# Side-chain swaps in a minibinder against a TIGR01244 family protein

The target is a TIGR01244 family protein from Hyphomicrobiales.

Target sequence: MDIKQIDDCFSTTGQIRPEQVEALAAEGYRLIVCNRPDGEDAGQPAFAEIAEAASKAGISAVHIPMTGAPTGAQVDALRNAMAGVDGKILGYCRSGARSQKIHAALND

Starting binder sequence: QKSKKEVKKAIKLFKRLKKQGKKAKFEIVSEYYADEPFYLIIKADNITYVFGAYEYGKKLAEELLKQ

This is the structural model for those sequences.
């Protein structure tokens, strides 16, 4: 798993699997942000599978699916999800690139 | 304690979305054993927010939504 730290609390990565979520929670992650629409690739875990694993690990998850540049509504949703998070945040999509873009849009 | 914090965050978010005029839905989902886990799901604008909760959190969420 190739995690890129973006700032003090936000990191990005490519597609994760449900069995990785417990270890992420143990490393201090408290919110998982999925920027990948379901069904992009065969064998891709559905967001629901990641969210179930997150709930069992005691952390939150949000699905903000993106196919292009982040919209204002998507940026607002990320702000809403990050509010009150006391810990690290991991955004993911296929490669992490979409997650980096929506994070960058928080500053605008 | 974590469950109570997660429930309060979920309720606060739901009320904020409704105040903003969003068509938000709040769902309490469990098909497992009575004691855990429960999921608090908020859906708005093709966005899905998921908060983990325990049985205690389910009752608290139900009470707060009545207010």
């Amino acid at each position: 798993m190739d995690i890129k730290q973006i700032d003090d609390c936000f990191s990005t990565t490519g597609q994760i699997r449900p069995e990785q979520v417990e270890a992420l929670a143990a490393e201090g992650y408290r919110l998982i942000v999925c920027n990948r629409p379901d069904g992009e690739d065969a064998g891709q875990p559905a967001f629901a599978e990641i969210a179930e694993a997150a709930s069992k690990a005691g952390i939150s998850a949000v699905h903000i699916p993106m196919t292009g540049a982040p919209t204002g509504a998507q940026v607002d949703a990320l702000r809403n999800a990050m509010a009150g998070v006391d810990g690290k945040i991991l955004g993911y999509c296929r490669s992490g690139a979409r997650s980096q873009k929506i994070h960058a849009a928080l500053n605008d | 304690q974590k469950s109570k914090k997660e429930v309060k965050k979920a309720i606060k978010l739901f009320k904020r979305l409704k105040k903003q005029g969003k068509k938000a839905k709040f769902e309490i989902v469990s098909e497992y054993y009575a004691d855990e886990p429960f999921y608090l799901i908020i859906k708005a604008d093709n966005i899905t927010y998921v908060f983990g909760a325990y049985e205690y959190g389910k009752k608290l969420a139900e009470e707060l939504l009545k207010q």

Every structure and outcome here is a computed prediction, with nothing measured in a lab.

## K5E/V50I

Adding K5E/V50I to the binder is predicted to make binding much weaker. In the starting design, our current lead, Val50 on the third strand rests against target Phe47 and Ala51 and pairs backbones with Ala61, while Lys5 on the first helix grazes target Asp86. The variant has no reliable placement. Isoleucine may fit less well, or Glu5 may repel that aspartate.

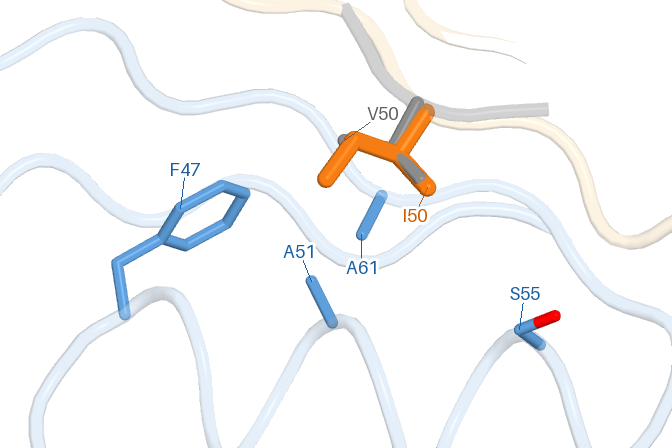
V50I beside target Phe47, Ala51 and Ala61, with the old side chain gray, the new one orange and target residues blue. Throughout, dashed lines are the polar contacts of just the one model drawn; only those that persist from model to model count as bonds in the text.

## K2E/Y32W/Y39P

Against the target, K2E/Y32W/Y39P is predicted to perform on par with the current lead, which stays. In a binder loop, Trp32 gains packing against target Ala51 and Glu52. On the second strand, Pro39 gives up tyrosine's packing against target Glu52 and Ser55. Binder position 2 makes no lasting contact either way. Gain and loss may cancel.

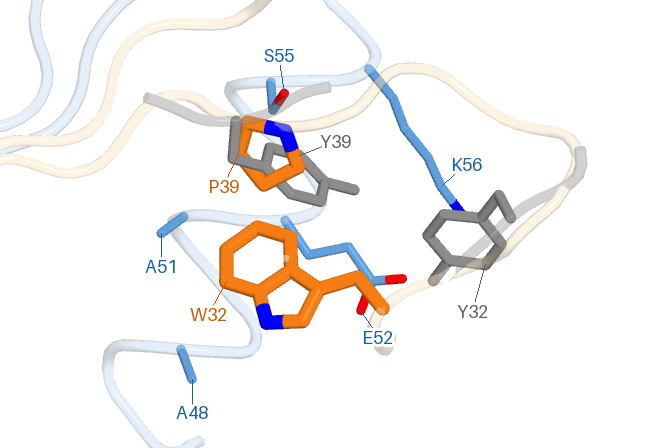
Y39P and Y32W near target Ala51, Glu52 and Ser55.

## K5Y/L13F

Once K5Y/L13F is made, the binder is expected to grip far more loosely than the current lead. Its helical Leu13 sits against target Asn80, while its Lys5 is peripheral. The variant finds no convincing pose. A rigid ring may not fit where leucine does, though either swap could be responsible.

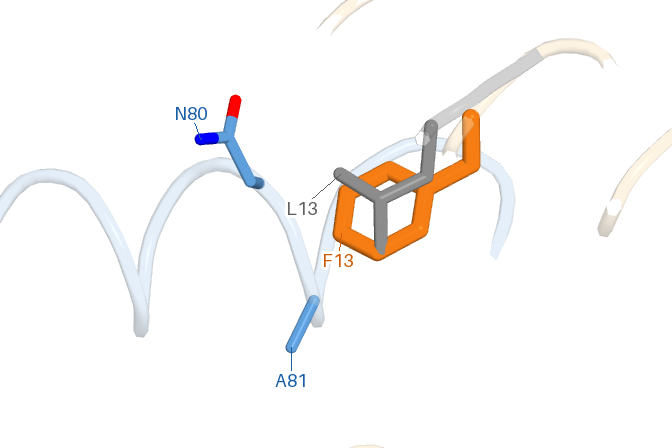
L13F beside target Asn80 and Ala81.

## N46Y/F51T

Under N46Y/F51T, the modelled interaction is strongly disfavoured. Binder loop residue Asn46 only brushes target His63 and Pro65, as binder Phe51 does target Ser55 and Ser60. Such light contacts do not explain why the variant cannot be placed reliably.

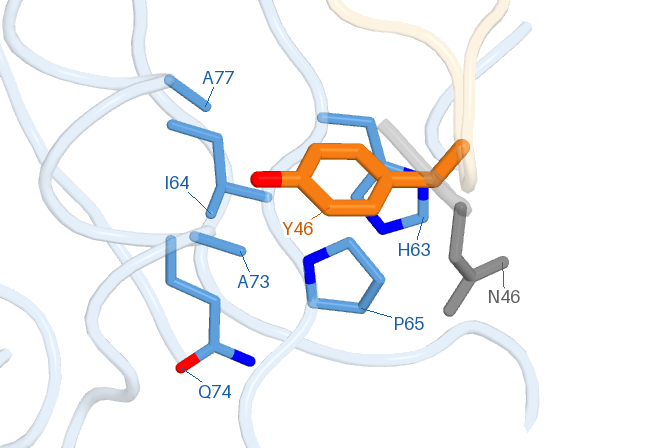
N46Y near target His63, Ile64 and Pro65.

## N46L/Y49Q

The predicted effect of N46L/Y49Q is a large drop in target engagement. Tyr49, on the binder's third strand, covers target Val62, Asn80 and Ala81, and no clear complex emerges after the swaps. Glutamine probably cannot replace that broad ring, although the loop swap may contribute.

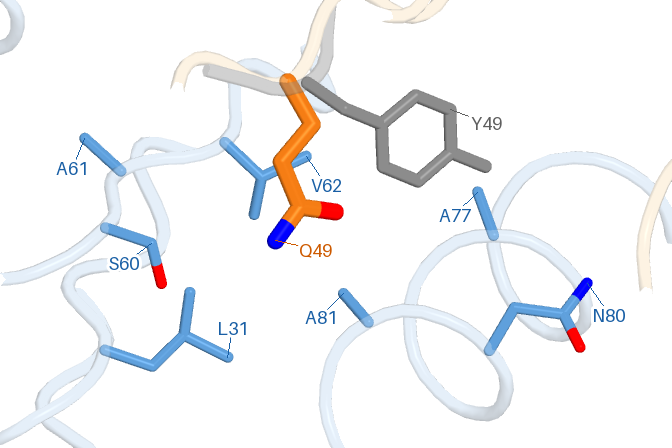
Y49Q among target Val62, Asn80 and Ala81.

## Y39Q/I47L

As modelled, Y39Q/I47L engages the target much less strongly than the current lead. Ile47 on the binder's third strand nestles against target Ile64 and Ala77, and the variant's position is uncertain. Since an earlier design loses binder Tyr39 without net harm, suspicion falls on leucine, which is similarly hydrophobic to isoleucine but branches differently.

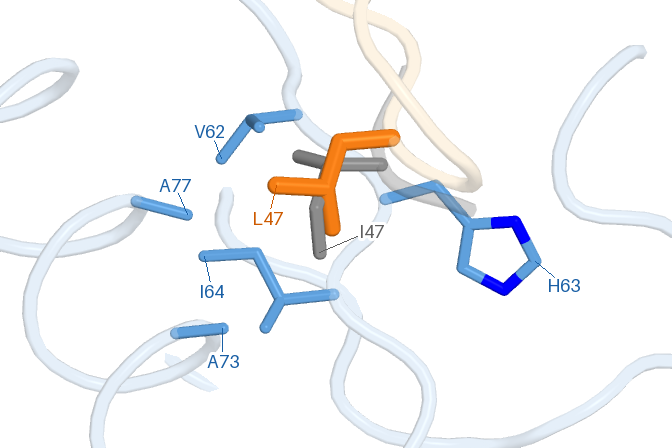
I47L beside target Ile64 and Ala77.

## L13Q/R16Y/F51I

Adding L13Q/R16Y/F51I is expected to weaken binding sharply. Target Asn80 normally receives packing from binder Leu13 and a hydrogen bond from binder Arg16. Replacing both may loosen the helix, but the variant gives no dependable pose, and the strand swap F51I cannot be excluded.

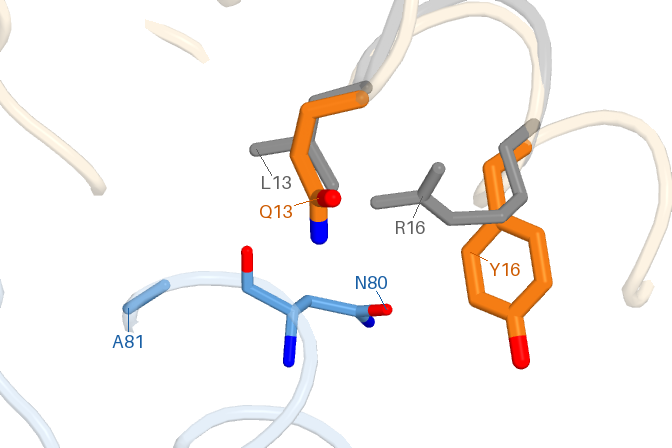
R16Y and L13Q near target Asn80 and Ala81.

## Y32K/T48Q

Y32K/T48Q is computed to perform about as well as the current lead, and is not kept. Binder Gln48 loses threonine's packing against target Phe47 but retains the backbone hydrogen bond to His63, suggesting that the backbone matters more here. Binder Lys32 gives up only a faint touch on target Lys56.

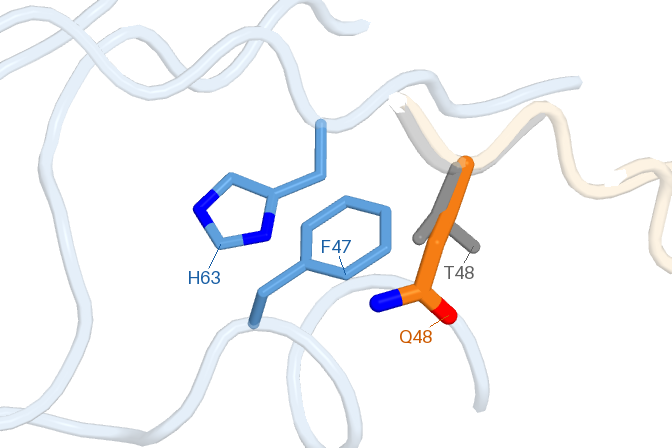
T48Q beside target Phe47 and His63.

## I47K/F51Y

With I47K/F51Y, the predicted grip is far looser than the current lead's. No trustworthy pose remains. Lysine would bring a charge to the nonpolar patch at target Ile64 and Ala77, a likely penalty, although the added hydroxyl at binder position 51 could also matter.

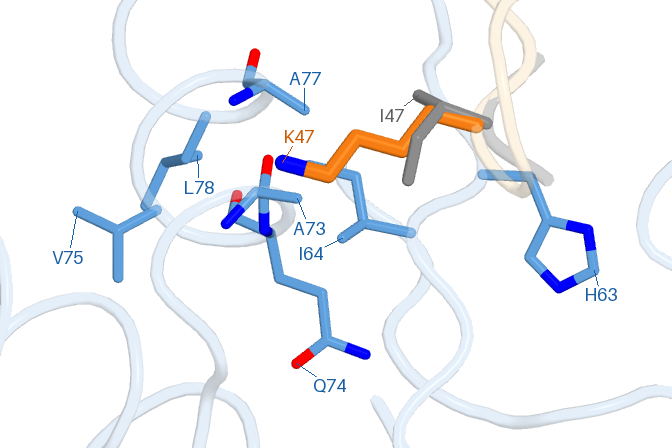
I47K near target Ile64 and Ala77.

## G52P

Under G52P, the predicted interaction is favoured, and this design becomes the current lead. Gly52 on the binder's third strand hardly reaches target Ser55, whereas proline lies against Ser55, Gly58, Ile59 and Ser60. As the only swap, it earns the credit. Its ring probably fills unused space and may also stiffen the backbone.

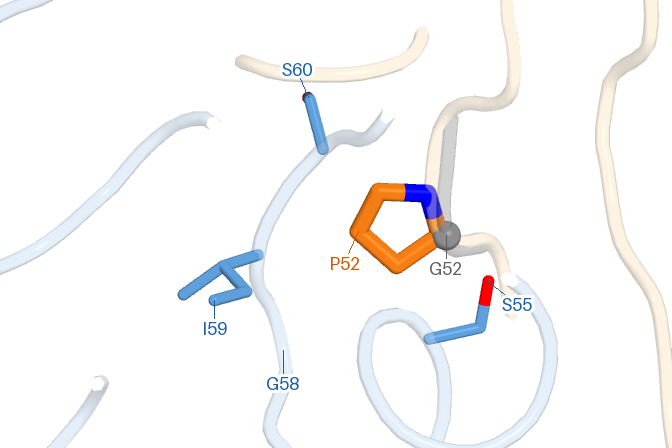
G52P beside target Ser55, Gly58, Ile59 and Ser60.

## Y32K/Y39K

Computed engagement improves with Y32K/Y39K, so both swaps join the current lead. The contacts do not show why: binder position 39 still meets target Ser55, and position 32 has no stable partner. Added positive charge may suit nearby target Glu52.

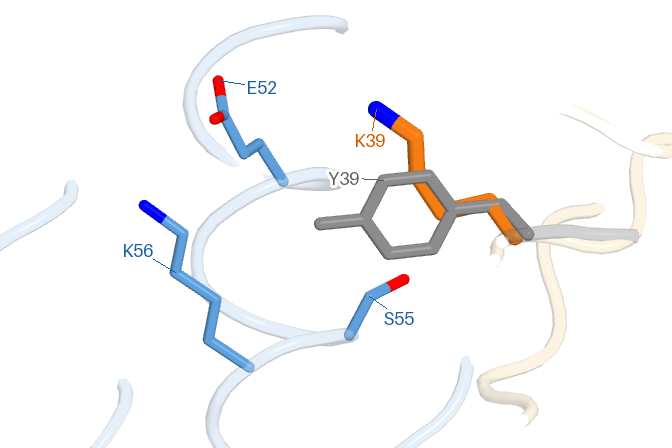
Y39K near target Glu52, Ser55 and Lys56.

## L13K/I47T/Y49L

L13K/I47T/Y49L is predicted to engage much less strongly than the current lead. Binder Lys13 gains hydrogen bonds to the target backbone at Asn80, Ala81 and Ala83, and binder Thr47 keeps isoleucine's partners. However, Leu49 retains only target Val62, letting go of Ala77, Asn80 and Ala81. Target Ser60 also loses its hydrogen bond from binder Glu6 and its packing with Pro52. The new polar bonds apparently cannot repay these losses.

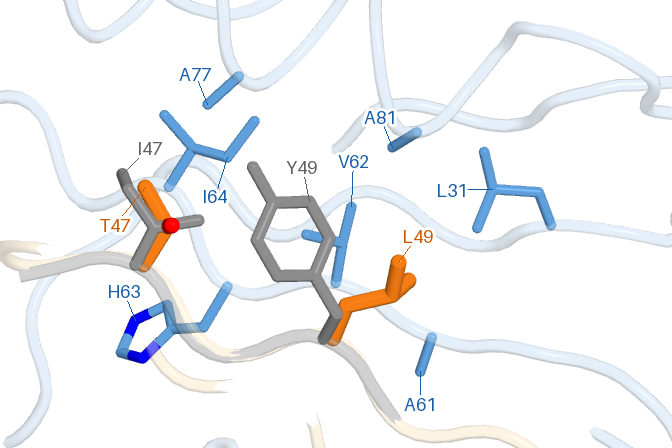
Y49L and I47T among target Val62, Ile64, Ala77 and Ala81.

## N46Y/P52D

Adding N46Y/P52D makes predicted binding much weaker. The design removes the proline that rests on target Gly58, Ile59 and Ser60, and cannot be docked with confidence. Aspartate may be costly to bury there, but N46Y also appears in an earlier design that fares badly.

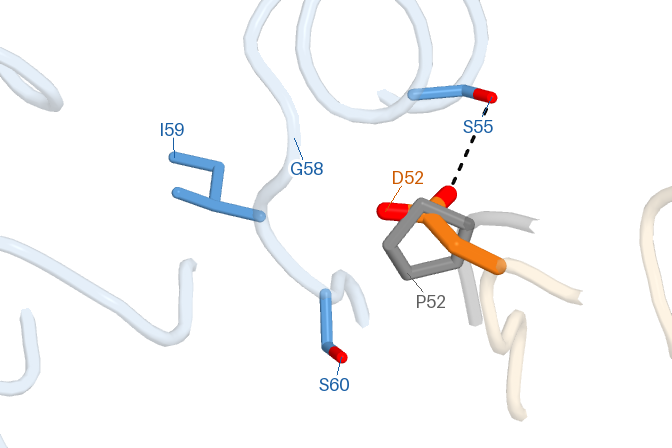
P52D beside target Gly58, Ile59 and Ser60.

## R16L/Y49I/V50S

Against the target, R16L/Y49I/V50S is expected to perform far worse than the current lead. No pose is well supported. Binder Arg16 by now only skims target Asn80, so the strand swaps are likelier causes: one removes the aromatic ring, and the other offers polar serine to target Phe47 and Ala51.

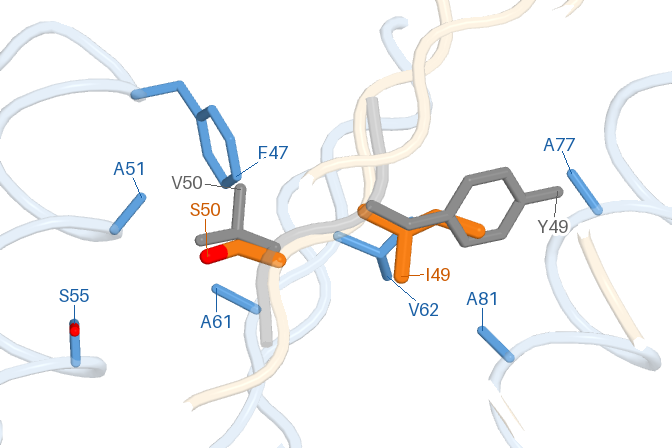
Y49I and V50S near target Phe47, Ala51, Val62 and Ala81.

## I47S/V50I

Once I47S/V50I is made, the modelled grip is looser than the current lead's. Small, polar Ser47 scarcely reaches target Ile64 and Ala77. Binder Ile50 keeps its backbone bond and its contact with target Phe47, but loses Ala51. Elsewhere, binder Thr48 and Pro52 slip off target Phe47 and Ser60 respectively. Thinner packing along the strand seems to outweigh a new contact between binder Glu36 and target Lys56.

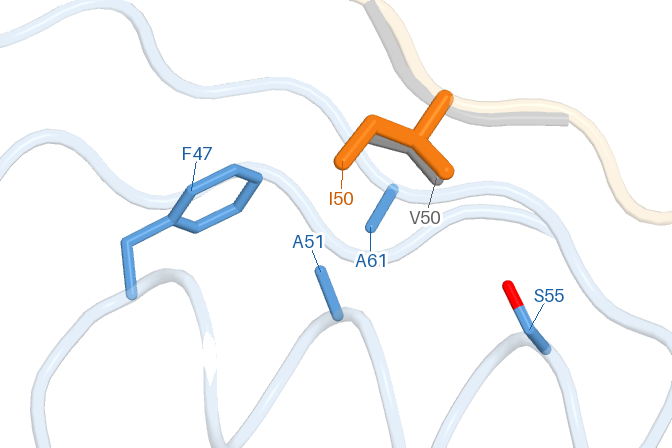
V50I beside target Phe47, Ala51 and Ala61.

## E6K/Y49G

Under E6K/Y49G, the computed interaction is heavily disfavoured. Glycine strips away binder Tyr49's packing, and Lys6 on the first helix loses glutamate's hydrogen bond to target Ser60. Binder Ile47 and Val50 also part from target Ala77 and Phe47 respectively. The helix gains contacts, including a salt bridge from Arg16 to target Asp76, but these seem a poor substitute for a well-seated strand.

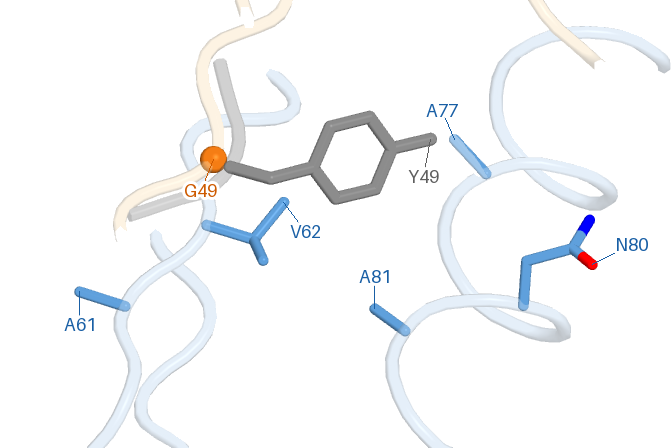
Y49G among target Val62, Ala77, Asn80 and Ala81.

## K2R/Y54D

The predicted effect of K2R/Y54D is better engagement, and both swaps carry forward. The contacts leave this unexplained. Binder loop position 54 has no persistent target partner before or after, and helical Arg2 now approaches target Arg30, a pairing of like charges that would ordinarily repel.

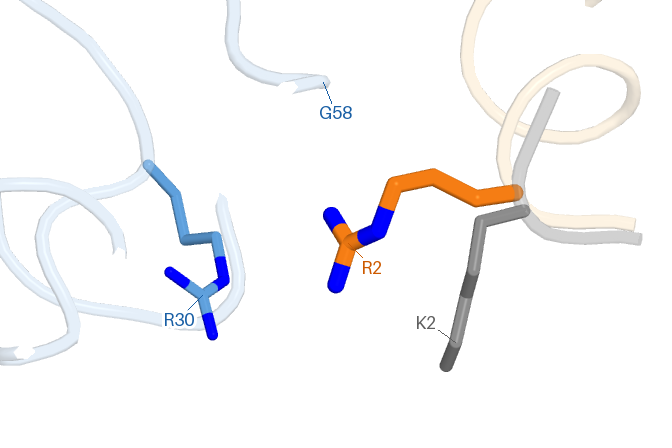
K2R near target Arg30 and Gly58.

## E31N/Y33L/P37L

As modelled, E31N/Y33L/P37L engages more strongly than the current lead and replaces it. Binder loop residue Glu31 sits close to the like-charged target Glu52, whereas neutral Asn31 hydrogen bonds to that residue's side chain and backbone, and to target Ser55. Binder Leu33 newly meets target Glu52 and Lys56, and Leu37 also leans on that lysine. The backbones of binder Lys32 and Phe38 gain hydrogen bonds to target Glu52 and Ser55 respectively. Together, the swaps plausibly relieve repulsion and let the loop settle onto the target helix.

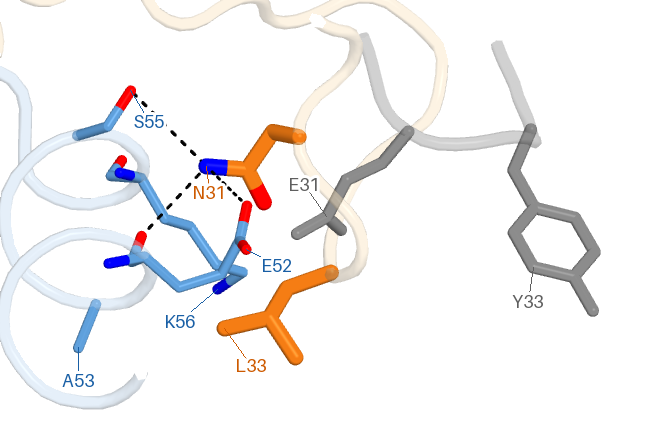
E31N and Y33L beside target Glu52, Ser55 and Lys56.

## What this target wants from a binder

The best design carries K2R/E31N/Y32K/Y33L/P37L/Y39K/G52P/Y54D. It is predicted to bind far better than the start, with a confidently modelled interface.

Final sequence: QRSKKEVKKAIKLFKRLKKQGKKAKFEIVSNKLADELFKLIIKADNITYVFPADEYGKKLAEELLKQ

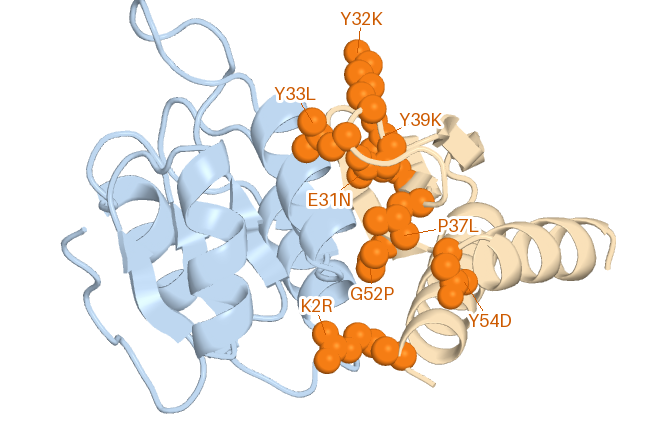
The whole final complex, with the target pale blue, the binder pale orange and side chains that differ from the start as orange spheres.

The predictions favour a binder strand whose positions 48 and 50 pair backbones with target His63 and Ala61. Along it, they prefer branched, nonpolar Ile47 against target Ile64 and Ala77, aromatic Tyr49 across target Val62, Ala77, Asn80 and Ala81, and compact Val50 against target Phe47 and Ala51. Proline suits binder position 52, the only preference isolated by a single swap, while position 48 appears more forgiving.

Around target Glu52, Ser55 and Lys56, the predictions favour a neutral hydrogen-bonding residue at binder position 31, leucines at 33 and 37, and Lys39, which ends up in a salt bridge with that glutamate. On the binder helix, they support keeping Glu6 for target Ser60 and Leu13 for target Asn80.

They argue against small or polar replacements at binder positions 47, 49 and 50, against negative charge beside target Glu52, and against trading strand packing for polar bonds elsewhere. Binder Asn46 and Phe51 also deserve caution: they make little contact, yet every design that changes either, always alongside other swaps, is predicted to bind far worse.